User: The target is regulatory protein RecX, from Actinomycetes.

Target sequence: MSSPQITRRAKTPTSRSRSASESDLDSLAPERSQQDLEQDARNIVLRKLNYAPRTRSELATDLLAGGIPESIREQVLDRYAEVGLIDDAALAELWVTSRQRTKGSTRSVLKHELRQKGVSDEDAEAALALITEADEYERARRLIATKIRATERLAPKARSRRLMGLLMRRGYCANLAQVVVQEAIGACE

Starting minibinder: LSEEKIYALKLQLESMERFLRRFKEVVEIIGDEDFKKQYNDLIIRRDELVFMFIRVMRFVRQP

Predicted complex (target, then binder):
């Protein structure tokens, strides 16, 4: 049971008065001081970063869900960005290199994912510049090589359409996909 | 205690080690006592996960 002595700016432990209105009763829970809110915000951010890389935007959402006021959210996020513990540019680069290595994700797919994480267009484009056309070409060739036998009984137009669809669903652009598919089908005869 | 849980634990440990390595560099450069305390608290969390991983590996690899 909490019964505060109406110490609205103090951070002392408090108990709530019971004769407040219904709105006041809902607000009679102990208020967190600014110092307590700052500590809670730091704990939220550090726990999230310790678990997995997070963008500033994602951390802001986590802090909002934790009941942290905007002024304190911005203060804490600014401090950790200043010292380099929050770094959207570095996160974008890590994301691009990791996803390309483990999943072969295309530039188009990665751009979408970075945007969903709240990475700025500038940081996203800088990270995506790490993907070369040669890398995408070689990945598309390897993918087609694994699938081309399964299409060998199809009519030529159907074979080309099937392989083009595969590459485009993976996010390869039509020009690259056409080059790769034409090359692979041509090598078969 | 499947191979999926083992893989997930390994990924979490790798992520934690990467972040903690960066944080250690920040602590060494800035020398802020609050950052030192925060780093040490995170190290404790890392150690707990390592002990859990060792326990899982003993279960899986027990003859």
């Amino acid at each position: 049971m909490s019964s505060p002595q109406i110490t609205r700016r103090a951070k002392t432990p408090t108990s709530r008065s019971r004769s407040a209105s219904e709105s006041d009763l809902d607000s009679l829970a102990p208020e967190r001081s600014q110092q307590d809110l700052e500590q809670d915000a730091r704990n939220i951010v550090l726990r999230k970063l310790n678990y997995a890389p997070r963008t500033r935007s994602e951390l802001a959402t986590d802090l909002l869900a934790g009941g942290i006021p905007e002024s304190i959210r911005e203060q804490v996020l600014d401090r950790y960005a200043e010292v380099g513990l929050i770094d959207d540019a570095a996160l974008a680069e890590l994301w691009v290199t990791s996803r390309q290595r483990t999943k072969g994700s295309t530039r188009s797919v990665l751009k979408h994912e970075l945007r969903q994480k709240g990475v700025s267009d500038e940081d996203a484009e800088a990270a995506l510049a790490l993907i070369t056309e040669a890398d995408e070409y070689e990945r598309a060739r390897r993918l087609i090589a694994t699938k081309i036998r399964a299409t060998e009984r199809l009519a030529p137009k159907a074979r080309s359409r099937r392989l083009m669809g595969l590459l485009m669903r993976r996010g390869y652009c039509a020009n690259l996909a056409q080059v790769v598919v034409q090359e692979a089908i041509g090598a078969c005869e | 205690l499947s191979e999926e849980k083992i893989y997930a634990l390994k990924l979490q440990l790798e992520s934690m080690e990467r972040f903690l390595r960066r944080f250690k560099e920040v602590v060494e450069i800035i020398g802020d006592e609050d950052f030192k305390k925060q780093y040490n608290d995170l190290i404790i969390r890392r150690d707990e996960l390592v002990f859990m991983f060792i326990r899982v590996m003993r279960f899986v690899r027990q003859p």

All structures and binding effects discussed here are computed rather than measured.

Should the binder mutations p.Gln12Arg + p.Ile30Val + p.Arg45Glu be avoided?

Model: No, they boost predicted binding, and this variant becomes the incumbent. In the binder's second helix, Arg45 sits near the like-charged target Arg47, whereas Glu45 forms a salt bridge with it. In the first helix, Arg12 keeps glutamine's packing on target Tyr51, Val30 only grazes target Val83, and Arg22 gains a salt bridge to target Asp87. Turning repulsion into attraction plausibly helps, but no mutation is tested alone.

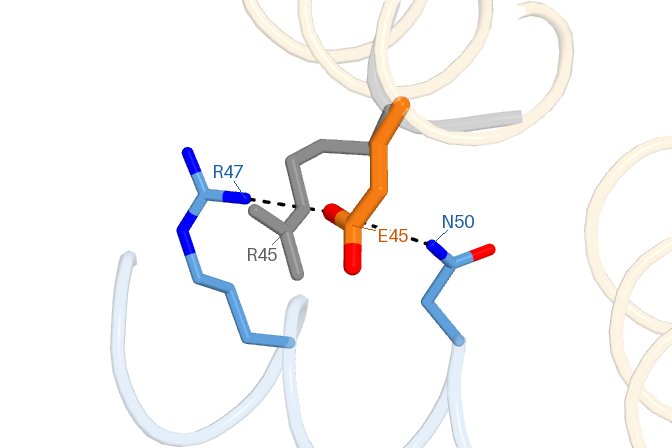
Close-up of p.Arg45Glu with target Arg47 and Asn50, showing the old side chain in gray, the new in orange and target residues in blue. Only one of the repeated predictions is pictured each time, with dashes for its possible hydrogen bonds; some don't hold up in repeat predictions, and the text doesn't count them.

User: What's the effect of p.Arg12Asp + p.Arg18Met + p.Phe19Tyr + p.Gln38Val?

Model: Negative, and strongly so: the prediction finds no reliable binding arrangement. The original residues all pack against the target: Arg12 on Tyr51, Arg18 on Leu94, Gln38 on Leu46, and Phe19 on Leu49, Asn50 and Leu85. A tyrosine hydroxyl may suit that largely greasy patch poorly, but the blame can't be assigned.

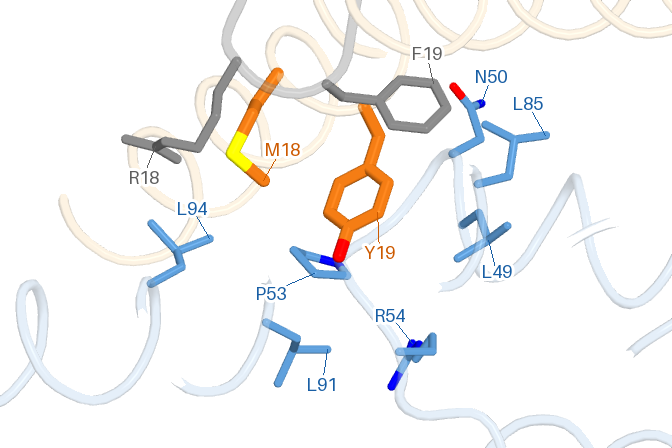
Close-up of p.Phe19Tyr and p.Arg18Met with nearby target residues, including Leu49, Leu85 and Leu94.

User: Relative to the incumbent, would p.Arg22Leu be expected to raise or lower binding?

Model: Lower it, most likely. Binder Arg22 hydrogen-bonds to the backbone of target Gly84 and pairs with Asp87. Leucine rests on target Leu85 but can make neither polar interaction, and the packing apparently doesn't compensate.

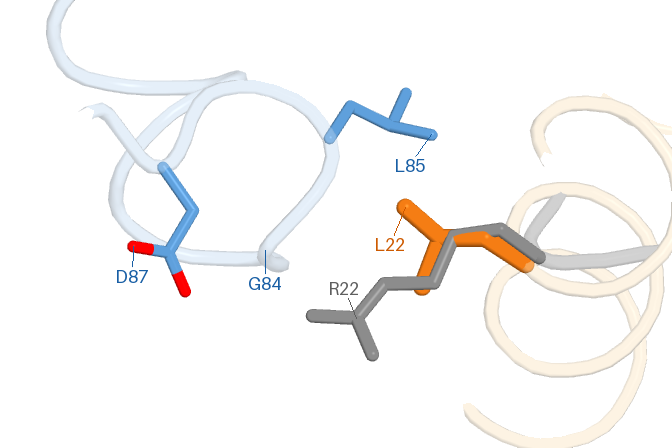
Close-up of p.Arg22Leu with target Gly84, Leu85 and Asp87.

User: Suppose I introduce p.Phe23Val. What happens to binding?

Model: Predicted binding decreases sharply. Binder Phe23 lies against target Leu46 and Leu85, while the smaller valine hardly reaches Leu85. Binder Phe19 and Leu42 pick up contact with Leu46, but the salt bridges from Arg22 and Glu45 disappear. The ring's bulk probably helps seat both helices.

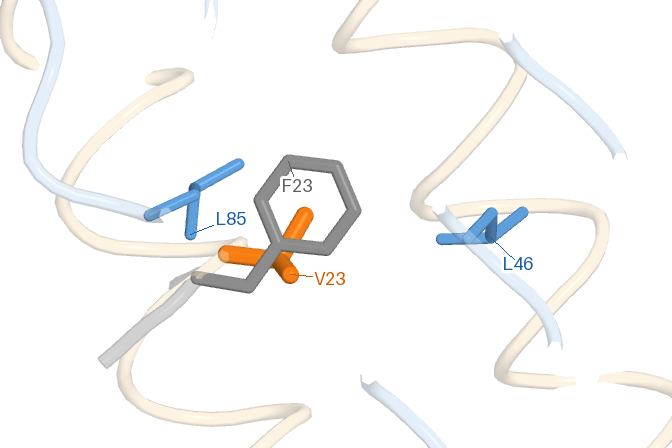
Close-up of p.Phe23Val with target Leu46 and Leu85.

User: Should p.Met16Leu be avoided?

Model: Yes, predicted binding drops steeply, and no dependable docking emerges. Binder Met16, in the first helix, packs against target Asn50. Branched leucine might fit worse than flexible methionine, though that contact doesn't explain so large a loss.

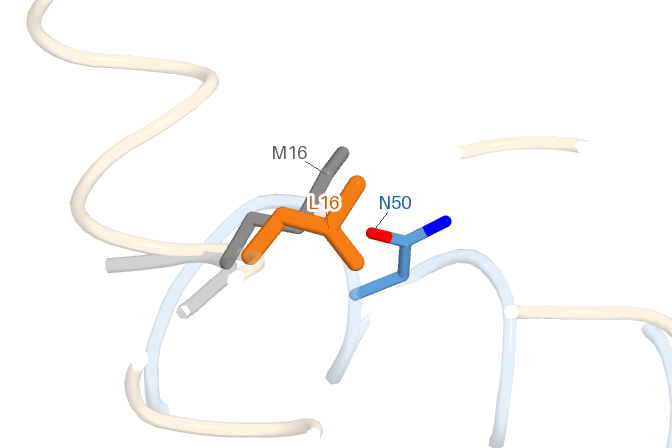
Close-up of p.Met16Leu with target Asn50.

User: What's the verdict on p.Arg12Leu + p.Arg22Asn + p.Phe23Val?

Model: Negative, by a wide predicted margin, with the binder's placement left uncertain. Valine at 23 is already very costly alone. Asn22 is also probably too short to copy arginine's bonds to target Gly84 and Asp87. The effect of Leu12 beside target Tyr51 can't be separated.

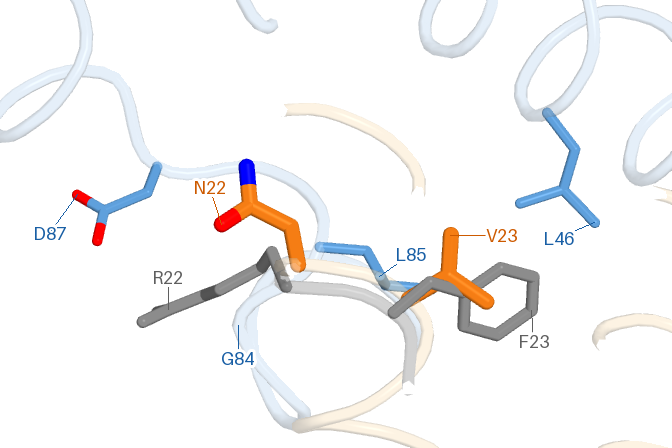
Close-up of p.Arg22Asn and p.Phe23Val laid onto the earlier design's pose, with target Leu46, Gly84, Leu85 and Asp87.

User: Would p.Arg12Tyr + p.Phe23Tyr + p.Asp32His be expected to raise or lower binding?

Model: Lower it greatly, most likely; no convincing complex is predicted. Tyr23 would bring a hydroxyl toward target Leu46 and Leu85, Tyr12 changes the partner of target Tyr51, and His32 removes the binder loop's charge that pairs with target Arg79. Any of these could contribute.

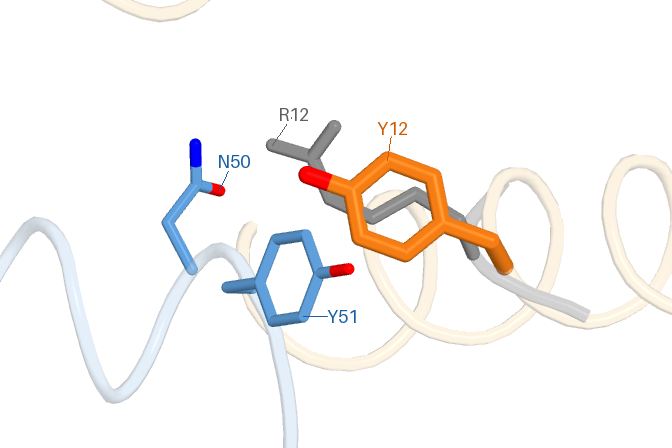
Close-up of p.Arg12Tyr laid onto the earlier design's pose, with target Asn50 and Tyr51.

User: What happens if I introduce p.Ser15Asn?

Model: Predicted binding increases, making this the incumbent. Binder Ser15, in the first helix, only brushes target Tyr51, Ala52 and Pro53. Asparagine hydrogen-bonds to the backbone of target Leu49 and Asn50 and packs against Ala52 and Pro53. Its longer reach and amide group seem well matched to the spot where this target helix gives way to a loop.

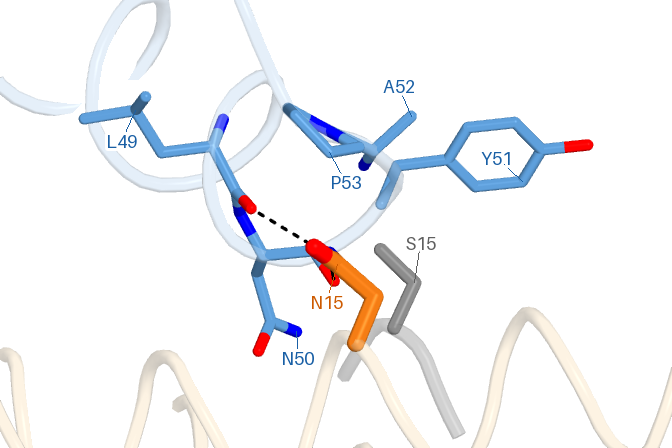
Close-up of p.Ser15Asn with target Leu49, Asn50, Tyr51, Ala52 and Pro53.

User: Should p.Asp34Glu be avoided?

Model: Not necessarily; it's predicted to be neutral, so the incumbent stays. Binder Asp34, in the second helix, has no lasting target contact, while the longer glutamate packs against target Arg42 and forms a salt bridge. Exposure to water may make that pairing worth little.

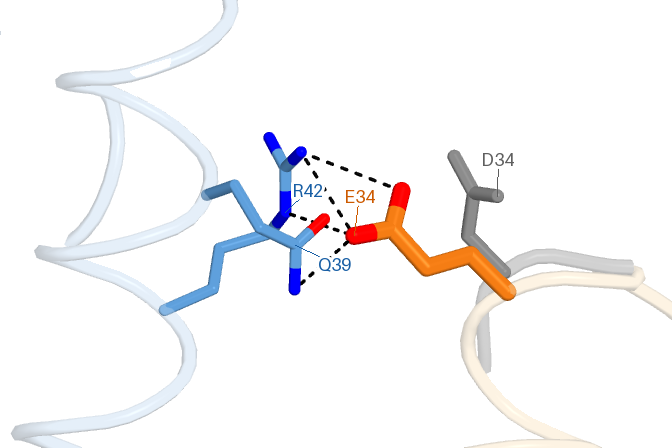
Close-up of p.Asp34Glu with target Gln39 and Arg42.

User: How does p.Leu11Glu + p.Phe35Tyr + p.Asp41Glu + p.Leu42Phe affect binding?

Model: Positively, in the prediction, and all four mutations enter the incumbent. Glu11 and Glu41 replace residues with no stable target contact and form salt bridges to target Arg99 and Arg47, respectively. Tyr35 turns packing on target Tyr80 into a hydrogen bond and leans on target Arg42. Binder Phe42 covers target Leu46, Arg47 and Asn50, where leucine reaches only Asn50. Binder Glu45 also gains a hydrogen bond to Asn50, and Phe19 meets Leu46 as Gln38 loosens from it. The gain belongs to the set.

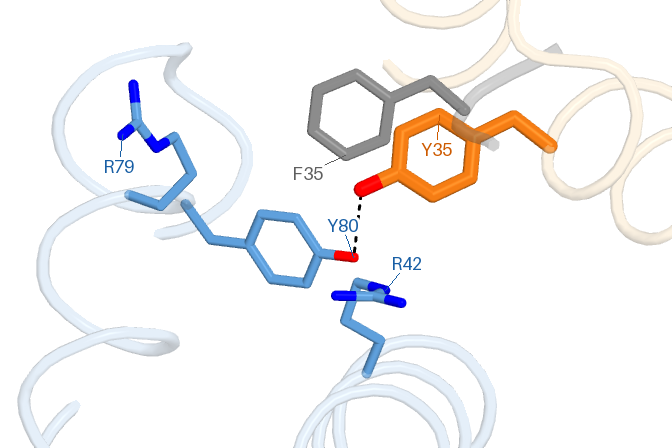
Close-up of p.Phe35Tyr with target Arg42, Arg79 and Tyr80.

User: Would p.Leu20Lys + p.Arg22Leu + p.Gln38Asn be expected to raise or lower binding?

Model: Lower it substantially, most likely, with no trustworthy binding mode. Leu22 again forfeits the hydrogen bond to target Gly84. Binder Leu20 and Gln38 only skim the target, so contacts say little about them, though a charge at 20 might disturb the binder's own packing.

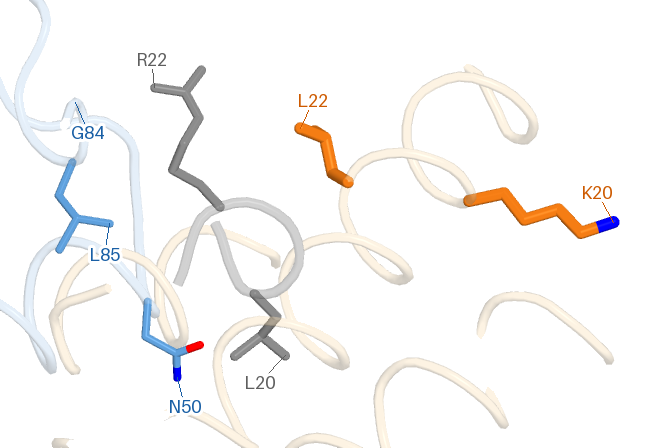
Close-up of p.Arg22Leu and p.Leu20Lys laid onto the earlier design's pose, with target Asn50, Gly84 and Leu85.

User: Say I introduce p.Arg12Leu + p.Asn15Met + p.Leu20Asn + p.Val26Phe. What happens?

Model: Predicted binding decreases heavily, and the binder can't be placed with confidence. Methionine lacks the amide with which Asn15 grips the target backbone, and Phe26 may crowd target Val83 and Leu85, where valine fits. The changes at 12 and 20, near target Tyr51 and Asn50, could also matter.

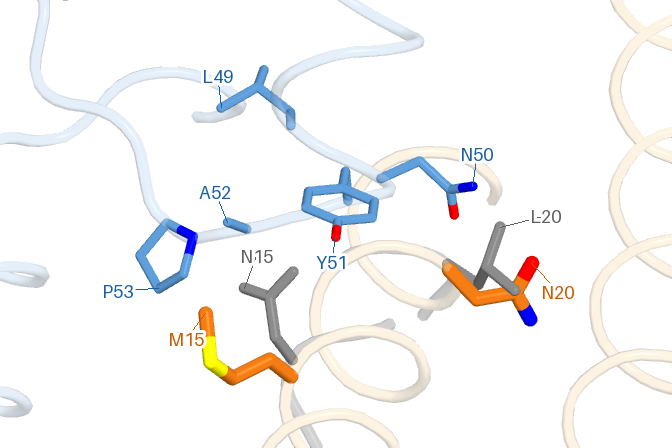
Close-up of p.Asn15Met and p.Leu20Asn laid onto the earlier design's pose, with target Leu49 through Pro53.

User: Should p.Glu11Asn + p.Leu20Phe + p.Asp34His + p.Phe42Met be avoided?

Model: Yes, predicted binding falls a long way. Uncharged Asn11 loses the salt bridge to target Arg99, and Met42 loses packing on target Arg47. Phe20 and His34 remain marginal contacts. Binder Gln38 gains contact with target Asn43 and Leu46, but the hydrogen bonds from Tyr35 to target Tyr80 and Glu45 to target Asn50 vanish. No single cause is isolated.

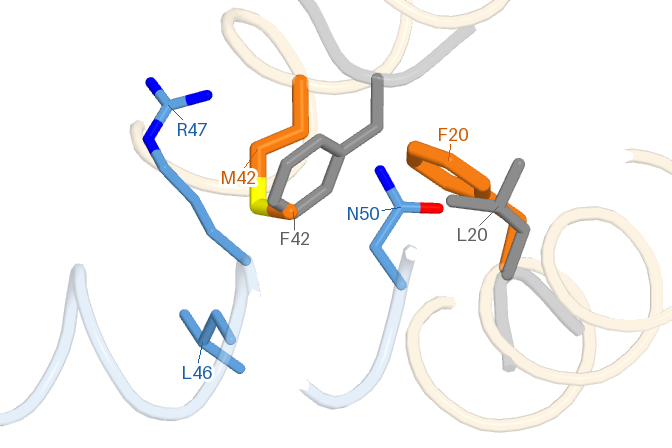
Close-up of p.Phe42Met and p.Leu20Phe with target Leu46, Arg47 and Asn50.

User: What's the effect of p.Asn15Phe?

Model: Negative, and the predicted loss is large. The ring packs on target Pro53 and Leu94 but can't make asparagine's hydrogen bonds to the Leu49 and Asn50 backbone. This site appears to value a well-placed polar group over hydrophobic bulk.

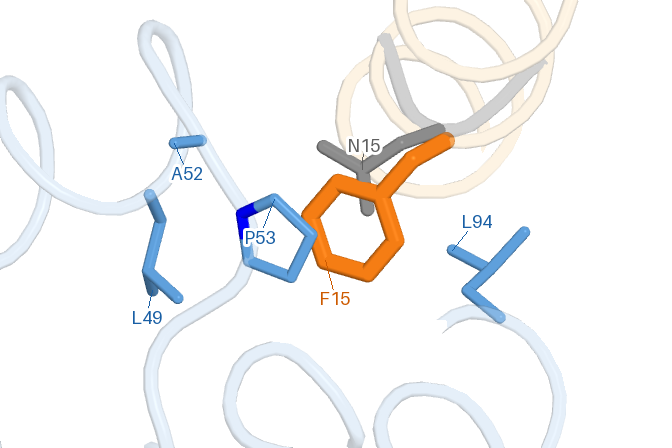
Close-up of p.Asn15Phe with the old binder laid onto the new pose, showing target Leu49, Ala52, Pro53 and Leu94.

User: Would p.Tyr7Asn + p.Asn15Phe + p.Val26Ile + p.Gln38Asn be expected to raise or lower binding?

Model: Lower it drastically, most likely; the modelled arrangement is unreliable. Phe15 could suffice to explain that. Any added effect of shrinking binder Tyr7 against target Thr102, enlarging Val26 against target Val83 and Leu85, or shortening Gln38 is hidden.

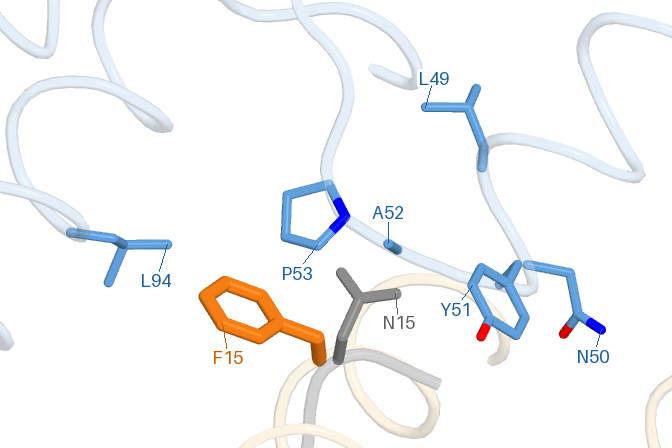
Close-up of p.Asn15Phe with target Leu49 through Pro53 and Leu94.

User: What happens if I introduce p.Tyr7Phe + p.Asp34Gln + p.Glu41Asp + p.Phe42Met?

Model: Predicted binding stays put, and so does the incumbent. Phe7 keeps packing on target Thr102 without the hydrogen bond, Asp41 no longer reaches target Arg47, and Glu45 loses its bond to target Asn50. Met42 preserves the ring's contacts here, while Gln34 meets target Gln39 and Gln38 bonds to target Asn43. The lost interactions are either minor or offset, and Met42 alone probably doesn't explain trial 13.

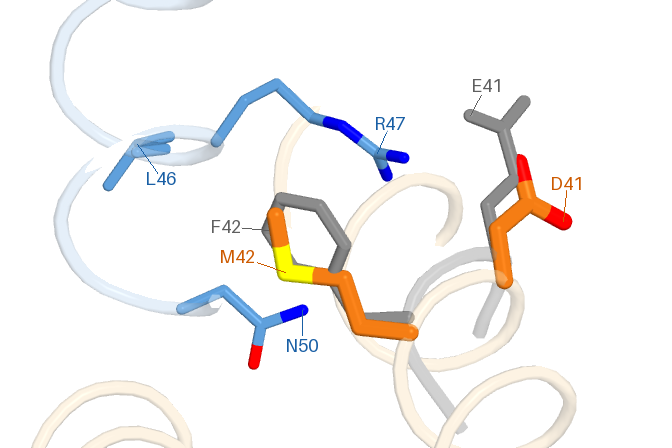
Close-up of p.Phe42Met and p.Glu41Asp with target Leu46, Arg47 and Asn50.

User: Which design is best overall, and what does this target want?

Model: The trial 10 design, which also carries the mutations from trials 1 and 8. It is predicted to bind far better than the start, through a confidently modelled interface.

Final sequence: LSEEKIYALKERLENMERFLRRFKEVVEIVGDEDYKKQYNEFIIERDELVFMFIRVMRFVRQP

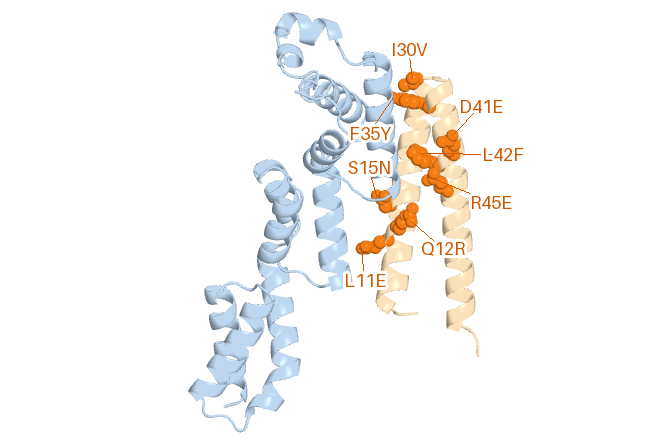
The final complex, with the target pale blue, the binder pale orange and side chains that differ from the start as orange spheres.

The predictions favor a hydrophobic center, with binder Phe19, Phe23 and Val26 covering the patch formed by target Leu46, Leu49, Val83 and Leu85, and Met16 against target Asn50. Beside it, they favor side chains that hydrogen-bond to the target backbone: Asn15 to Leu49 and Asn50, and Arg22 to Gly84. Single mutations support the choices at 15, 16, 22 and 23.

On evidence from combinations only, they favor glutamates at 11 and 45 facing target Arg99 and Arg47, Tyr35 bonding to target Tyr80, and a large hydrophobic residue at 42. Glu41 and the Tyr7 hydroxyl look more negotiable, and an extra salt bridge from 34 brings no clear gain.

They argue against valine at 23, leucine at 16 or 22, phenylalanine at 15, and probably a positive charge facing target Arg47.